# Design review: a nanobody against acylphosphatase

Target, acylphosphatase: MSDLASVQIAVYGLVQGVFFRYFTEQKARQLGLTGYVRNLPQEGTVEVRAEGERNKLETLINYLKVGPPTAKVTDVTTKWSEYTGGYFAFHIRH

Starting nanobody: QVQLVESGGGSVQPGGSLRLSCVVSGYTFSIALIGWFRQVPGKGLEWVSGIKPGGGNTYYADSVKGRFTISQDNAKNTVYLQMNSLKPEDTAMYYCAADARDPLRGYWTDYWGKGTQVTVSS

The site on the target centres on the loop from Gln16 to Phe19 and the helix carrying Arg21, Tyr22 and Gln26, with Pro69, Thr70, Ile92 and His94 around them. All structures here are models, so read every effect on binding as a prediction, not a measurement. Residues are numbered sequentially along each chain, not by an antibody scheme, and every edit is to the binder.

## The CDRs around the target's Phe19

Round 1 makes Leu33Ile and Ile34Pro in CDR1 and Tyr59Arg in CDR2, and the binder is predicted to bind worse. Leu33 normally lies against target Val18, Phe19 and Thr70, and Tyr59 against target Pro69 and Thr70. The variant has no reliable pose and is dropped. Proline may distort the backbone, but the edits cannot be separated.

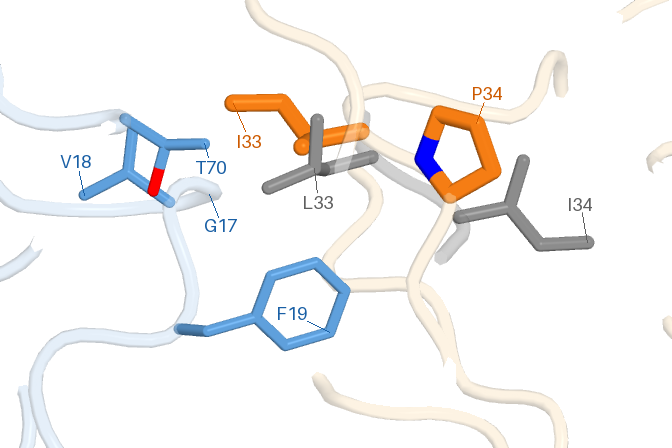
Leu33Ile and Ile34Pro near target Val18, Phe19 and Thr70, with old side chains gray, new ones orange and target residues blue. In every panel, a dashed line is a polar contact in that particular model; the discussion ignores those that don't recur across predictions.

In round 2, what Arg101Asn, Trp108Phe and Thr109Asn in CDR3 do to predicted binding is leave it about as is. Phe108 still touches target Gln16 and Gly17 but lacks tryptophan's hydrogen bond to Gln16, while the binder's Leu45 backbone gains one to target Gln26. Positions 101 and 109 contribute little contact either way. The starting design stays.

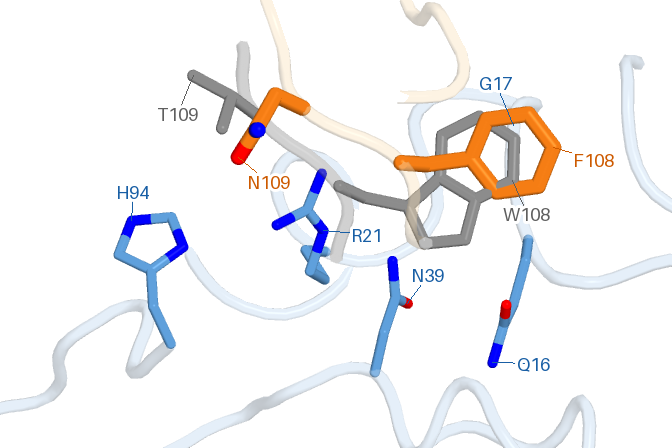
Trp108Phe and Thr109Asn with target Gln16, Gly17, Arg21 and His94.

In round 3's Leu33Val, Trp108Leu and Asp110Phe variant, modelled recognition of the target improves. Asp110 only grazes target Arg21 and His94, whereas Phe110 nestles against Phe19, Arg21, Tyr22 and Ile92, a largely nonpolar surface suited to a ring. Leu108's backbone hydrogen-bonds to target Arg21, and Val33 trades target Thr70 for Gly17. The binder's Lys52 also bonds to the target's Thr70 backbone, and its Tyr107 meets target His94. All three edits enter the running best.

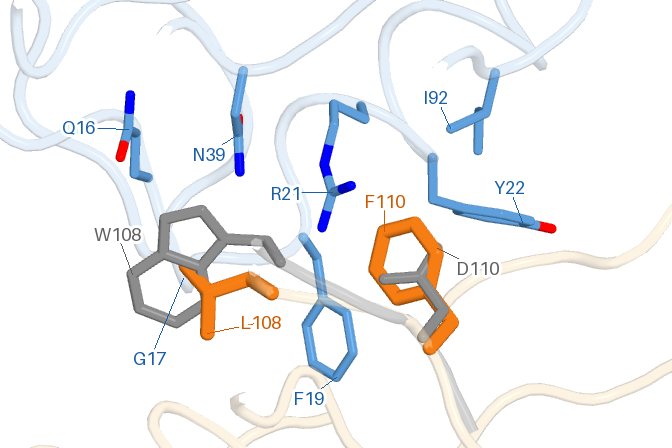
Trp108Leu and Asp110Phe among target Gln16, Phe19, Arg21, Tyr22 and Ile92.

## CDR3 and CDR1 beside the target's Gly17 and Arg21

Carrying round 4's Asp99Thr and Thr109Leu, the binder is expected to attach far less firmly. Asp99 rests on target Gly17 and Phe19 and forms a salt bridge with Arg21, which neutral threonine cannot do. That is a plausible cause, although Leu109 may contribute and no dependable pose emerges.

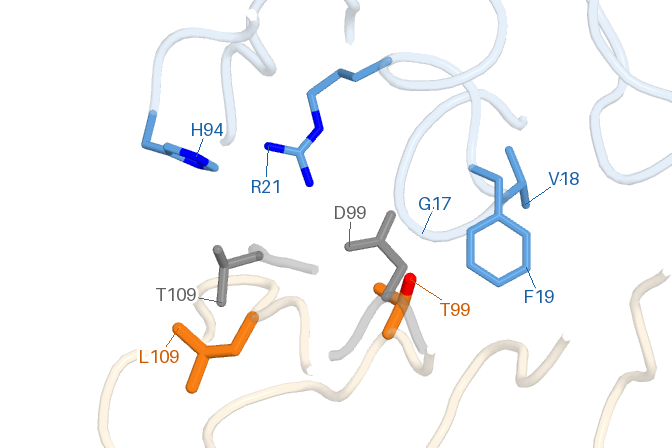
Asp99Thr and Thr109Leu near target Gly17, Phe19, Arg21 and His94.

Round 5 tests Val33Ile with Asp99Gly, and the computed verdict is strongly detrimental. Glycine removes the acid facing target Arg21, while isoleucine adds bulk against target Gly17, Val18 and Phe19. The model cannot place this variant with confidence, so either edit could matter.

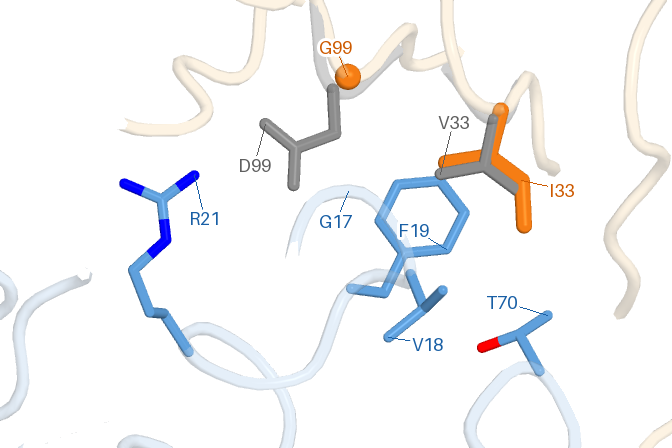
Val33Ile and Asp99Gly, overlaid on the earlier pose, near target Gly17, Val18, Phe19 and Arg21.

Round 6's Ala32Thr and Gly35Leu variant is predicted to bind far less strongly. In CDR1, Ala32 touches target Gly17 and Gly35 just brushes target Phe19. No convincing complex forms, perhaps because leucine needs room that glycine leaves to the target's ring.

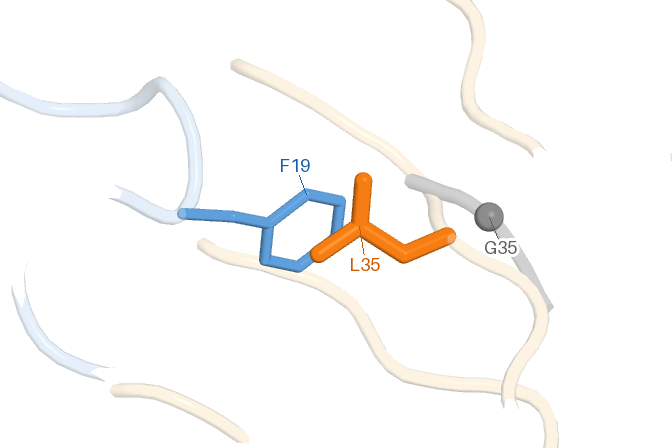
Gly35Leu, overlaid on the earlier pose, beside target Phe19.

With Arg101Ala and Phe110Asp in place in round 7, predicted binding is far worse. Arg101 has no lasting target contact, so suspicion falls on losing the ring that lies against target Phe19, Arg21, Tyr22 and Ile92. The pose is too uncertain to confirm this.

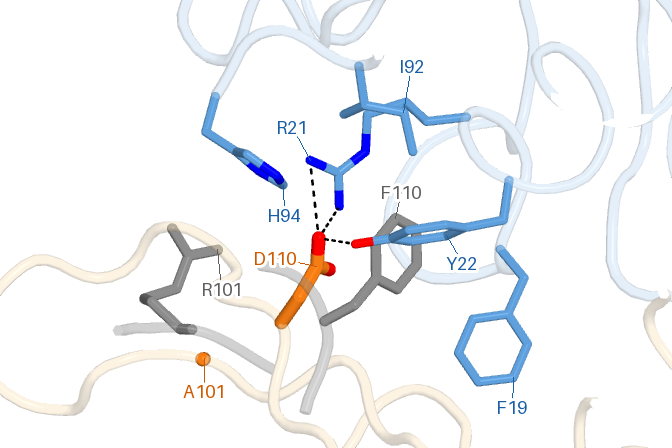
Phe110Asp and Arg101Ala with target Phe19, Arg21, Tyr22 and Ile92.

In round 8, Asp99Tyr and Thr109His greatly weaken modelled binding, leaving no trustworthy pose. Tyrosine is bulky and cannot keep the salt bridge to target Arg21. Small, polar and aromatic replacements for Asp99 have now all fared badly, which suggests the charge matters, though each has a companion edit.

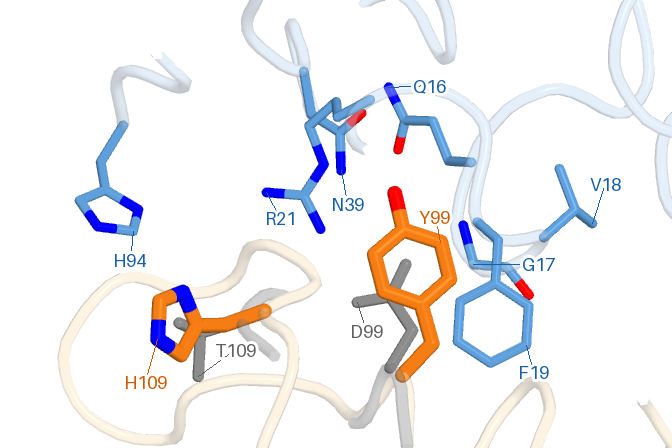
Asp99Tyr and Thr109His, overlaid on the earlier pose, near target Gly17, Phe19, Arg21 and His94.

In round 9's Asp99Glu and Arg101Leu variant, predicted recognition improves over the running best. Glu99 keeps the salt bridge to target Arg21 and adds hydrogen bonds to the backbone of Gly17, Val18 and Phe19. Its extra methylene probably lets the carboxylate reach the loop's amide groups. Position 101 still makes no steady contact, but its share is not isolated. Both edits are carried forward.

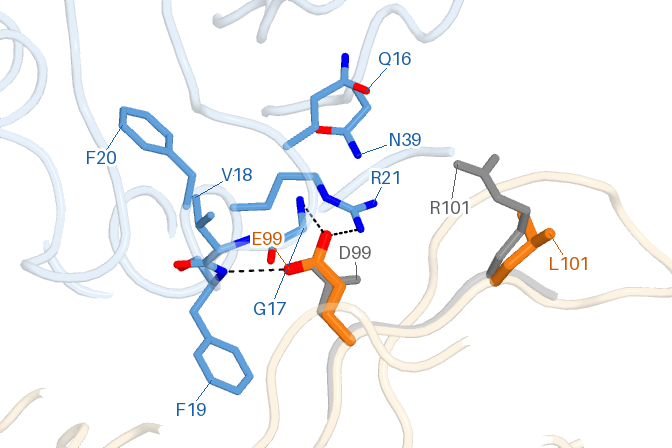
Asp99Glu and Arg101Leu with target Gly17, Val18, Phe19 and Arg21.

Carrying Val33Asp, Gly35Phe and Thr109His in round 10, the binder is expected to hold far less firmly. Aspartate puts a charge where valine meets nonpolar target Val18 and Phe19, and phenylalanine may crowd Phe19. Without a settled pose, these remain inferences.

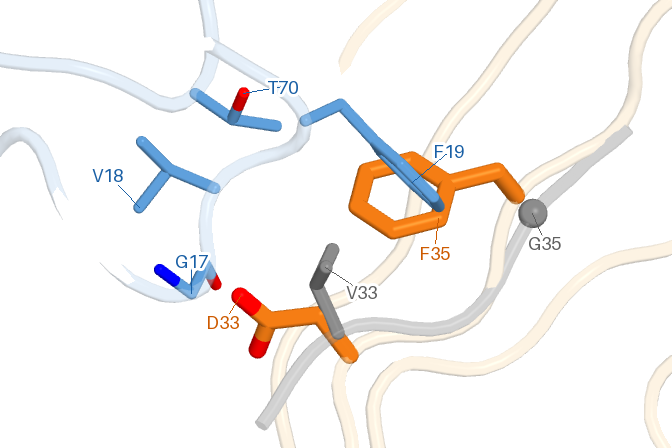
Val33Asp and Gly35Phe, overlaid on the earlier pose, near target Gly17, Val18 and Phe19.

Round 11 pairs Glu99Asp with Phe110Asp, and the computed verdict is heavily unfavorable. Asp99 retains its salt bridge to target Arg21 but loses the bonds to the loop backbone. Asp110 gains a salt bridge to Arg21 and a hydrogen bond to target Tyr22, yet gives up target Phe19 and Ile92. The binder's Leu108 also loses its backbone bond to Arg21. The new polar contacts apparently cannot repay these losses.

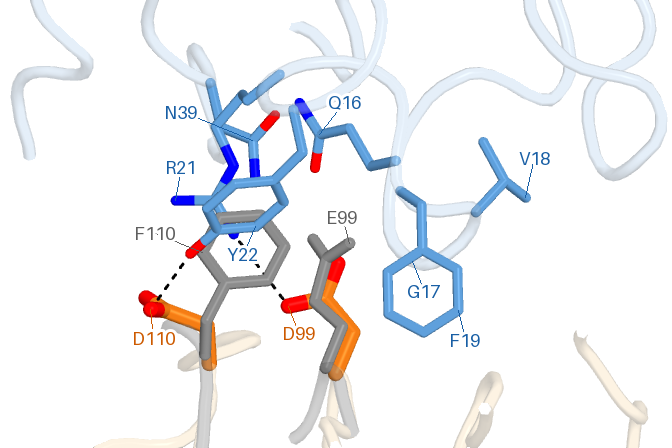
Glu99Asp and Phe110Asp with target Gly17, Val18, Phe19, Arg21 and Tyr22.

Round 12's Gly35Arg and Ala98Leu variant is predicted to bind much less strongly, with no credible placement. Both original residues are small and lie at the edge of target Phe19. Crowding would fit all three large replacements at position 35, though none is tested alone.

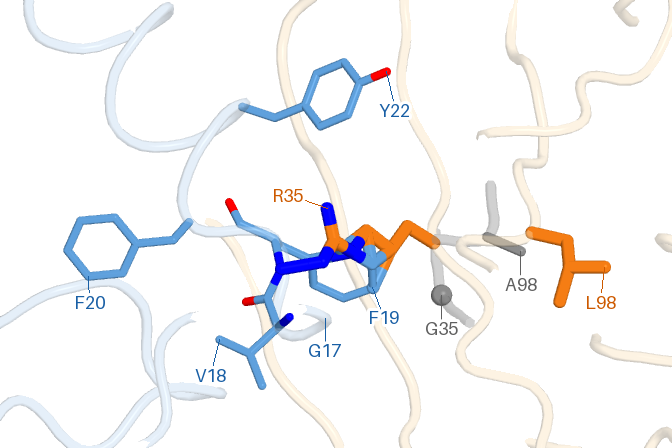
Gly35Arg and Ala98Leu near target Val18, Phe19 and Tyr22.

## The rim: target Thr70, Gln16 and His94

With round 13's CDR2 edits, Lys52Val and Tyr59Ser, in place, modelled binding is far worse. Valine cannot make lysine's hydrogen bond to the target's Thr70 backbone and has no steady contact. Ser59 still touches target Pro69 but no longer reaches Thr70. Together they seem to release this edge of the site.

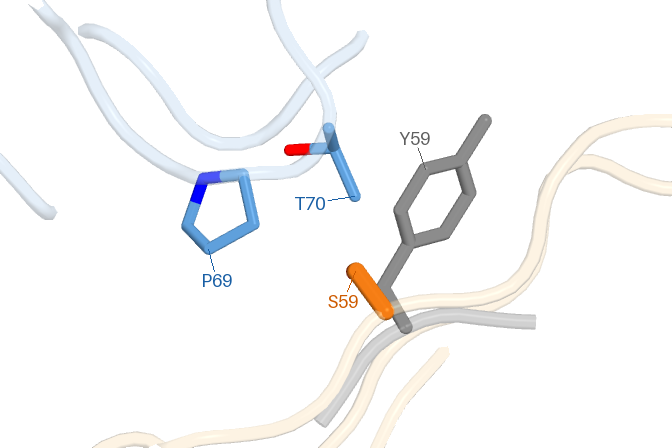
Tyr59Ser beside target Pro69 and Thr70.

In round 14, Ile34Val and Leu108Tyr leave predicted binding about unchanged. Tyr108 keeps the contact with target Gln16 and the backbone bond to Arg21, and also reaches Gly17. Val34, like isoleucine, only skims target Phe19. Small gains elsewhere come with the binder's Val33 losing touch with target Gly17 and its Glu99 losing the bond there. Neither edit is kept.

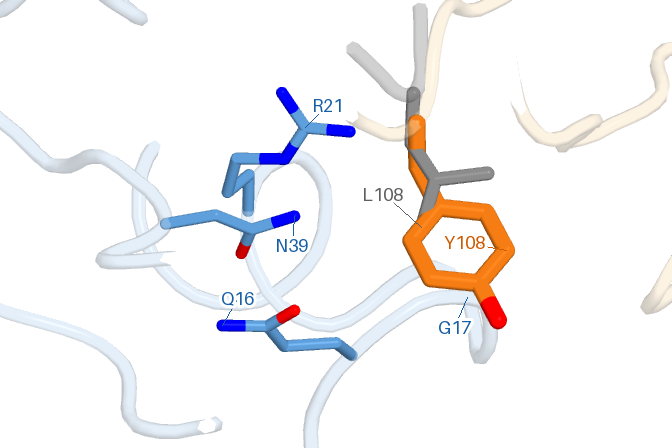
Leu108Tyr with target Gln16, Gly17 and Arg21.

In round 15's Ala32Tyr and Ile34Thr variant, computed recognition is better than in the running best. Tyr32 touches target Gly17, as alanine does, and Thr34 remains marginal to target Phe19. The binder's Lys52 now also leans on target Thr70, but the contacts do not clearly explain the gain. Both edits join the running best.

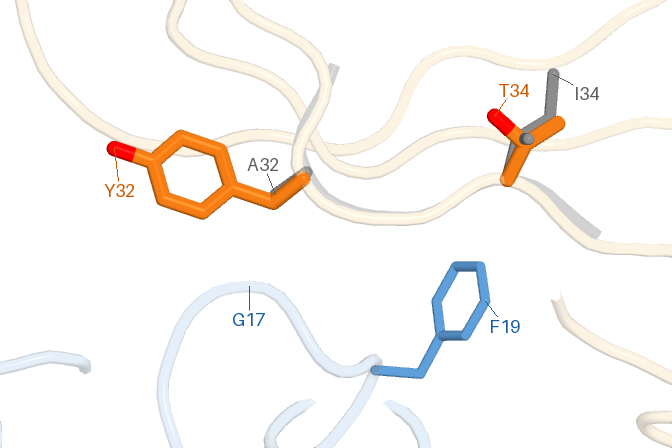
Ala32Tyr and Ile34Thr near target Gly17 and Phe19.

Carrying Thr28Ile and Thr109Glu in round 16, the binder is expected to attach with about equal firmness. Position 28 in CDR1 has no steady target contact either way. Glu109, like threonine, only grazes target Arg21 and His94, forming no salt bridge. The running best stands.

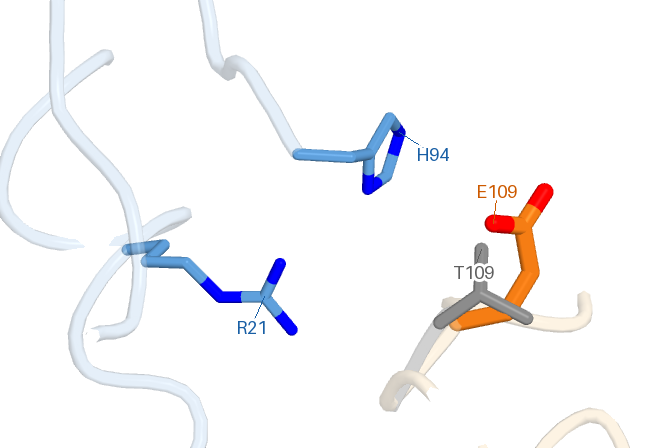
Thr109Glu near target Arg21 and His94.

Round 17 combines Lys52Leu with Thr109Glu, and the computed verdict is detrimental. Leucine loses the hydrogen bond to the target's Thr70 backbone and only brushes Gly17, Val18 and Thr70. Since Glu109 appears harmless in round 16, losing Lys52 is the likelier cause. The variant is dropped.

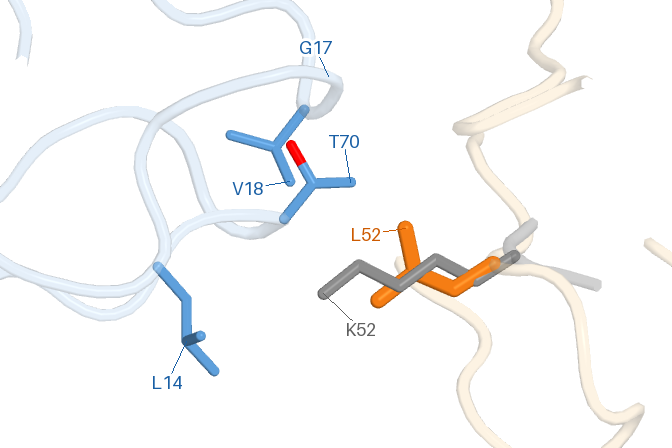
Lys52Leu among target Gly17, Val18 and Thr70.

## The whole interface

The best design overall comes from round 15: QVQLVESGGGSVQPGGSLRLSCVVSGYTFSIYVTGWFRQVPGKGLEWVSGIKPGGGNTYYADSVKGRFTISQDNAKNTVYLQMNSLKPEDTAMYYCAAEALDPLRGYLTFYWGKGTQVTVSS

It carries Ala32Tyr, Leu33Val, Ile34Thr, Asp99Glu, Arg101Leu, Trp108Leu and Asp110Phe. It is predicted to bind far better than the starting nanobody, with moderate confidence in the modelled interface.

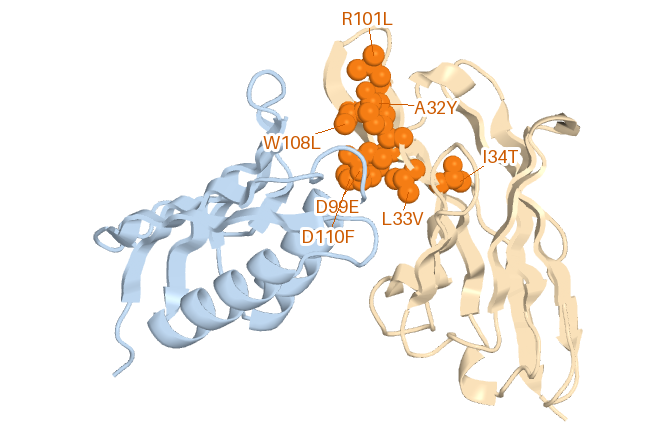
The whole final complex, with the target pale blue, the binder pale orange and side chains that differ from the start as orange spheres.

The predictions favor an acid at binder position 99, preferably glutamate, which reaches both target Arg21 and the backbone from Gly17 to Phe19. They favor phenylalanine at 110 against target Phe19, Tyr22 and Ile92, and a compact nonpolar residue at 33 against target Val18 and Phe19. In CDR2, they favor Lys52 bonding to the target's Thr70 backbone and Tyr59 covering Pro69 and Thr70. The binder's framework residues Phe37, Leu45, Trp47 and Trp112, never edited, complete the cover over target Phe19, Tyr22 and Pro69.

Binder positions 28, 101, 108 and 109 appear to allow some variety, and tyrosine at 32 with threonine at 34 is favored as a pair. The predictions argue against neutral residues at 99, aspartate at 110 or 33, bulk at 35 and aliphatic replacements for Lys52. Because every round combines edits, these preferences remain inferences from groups of changes.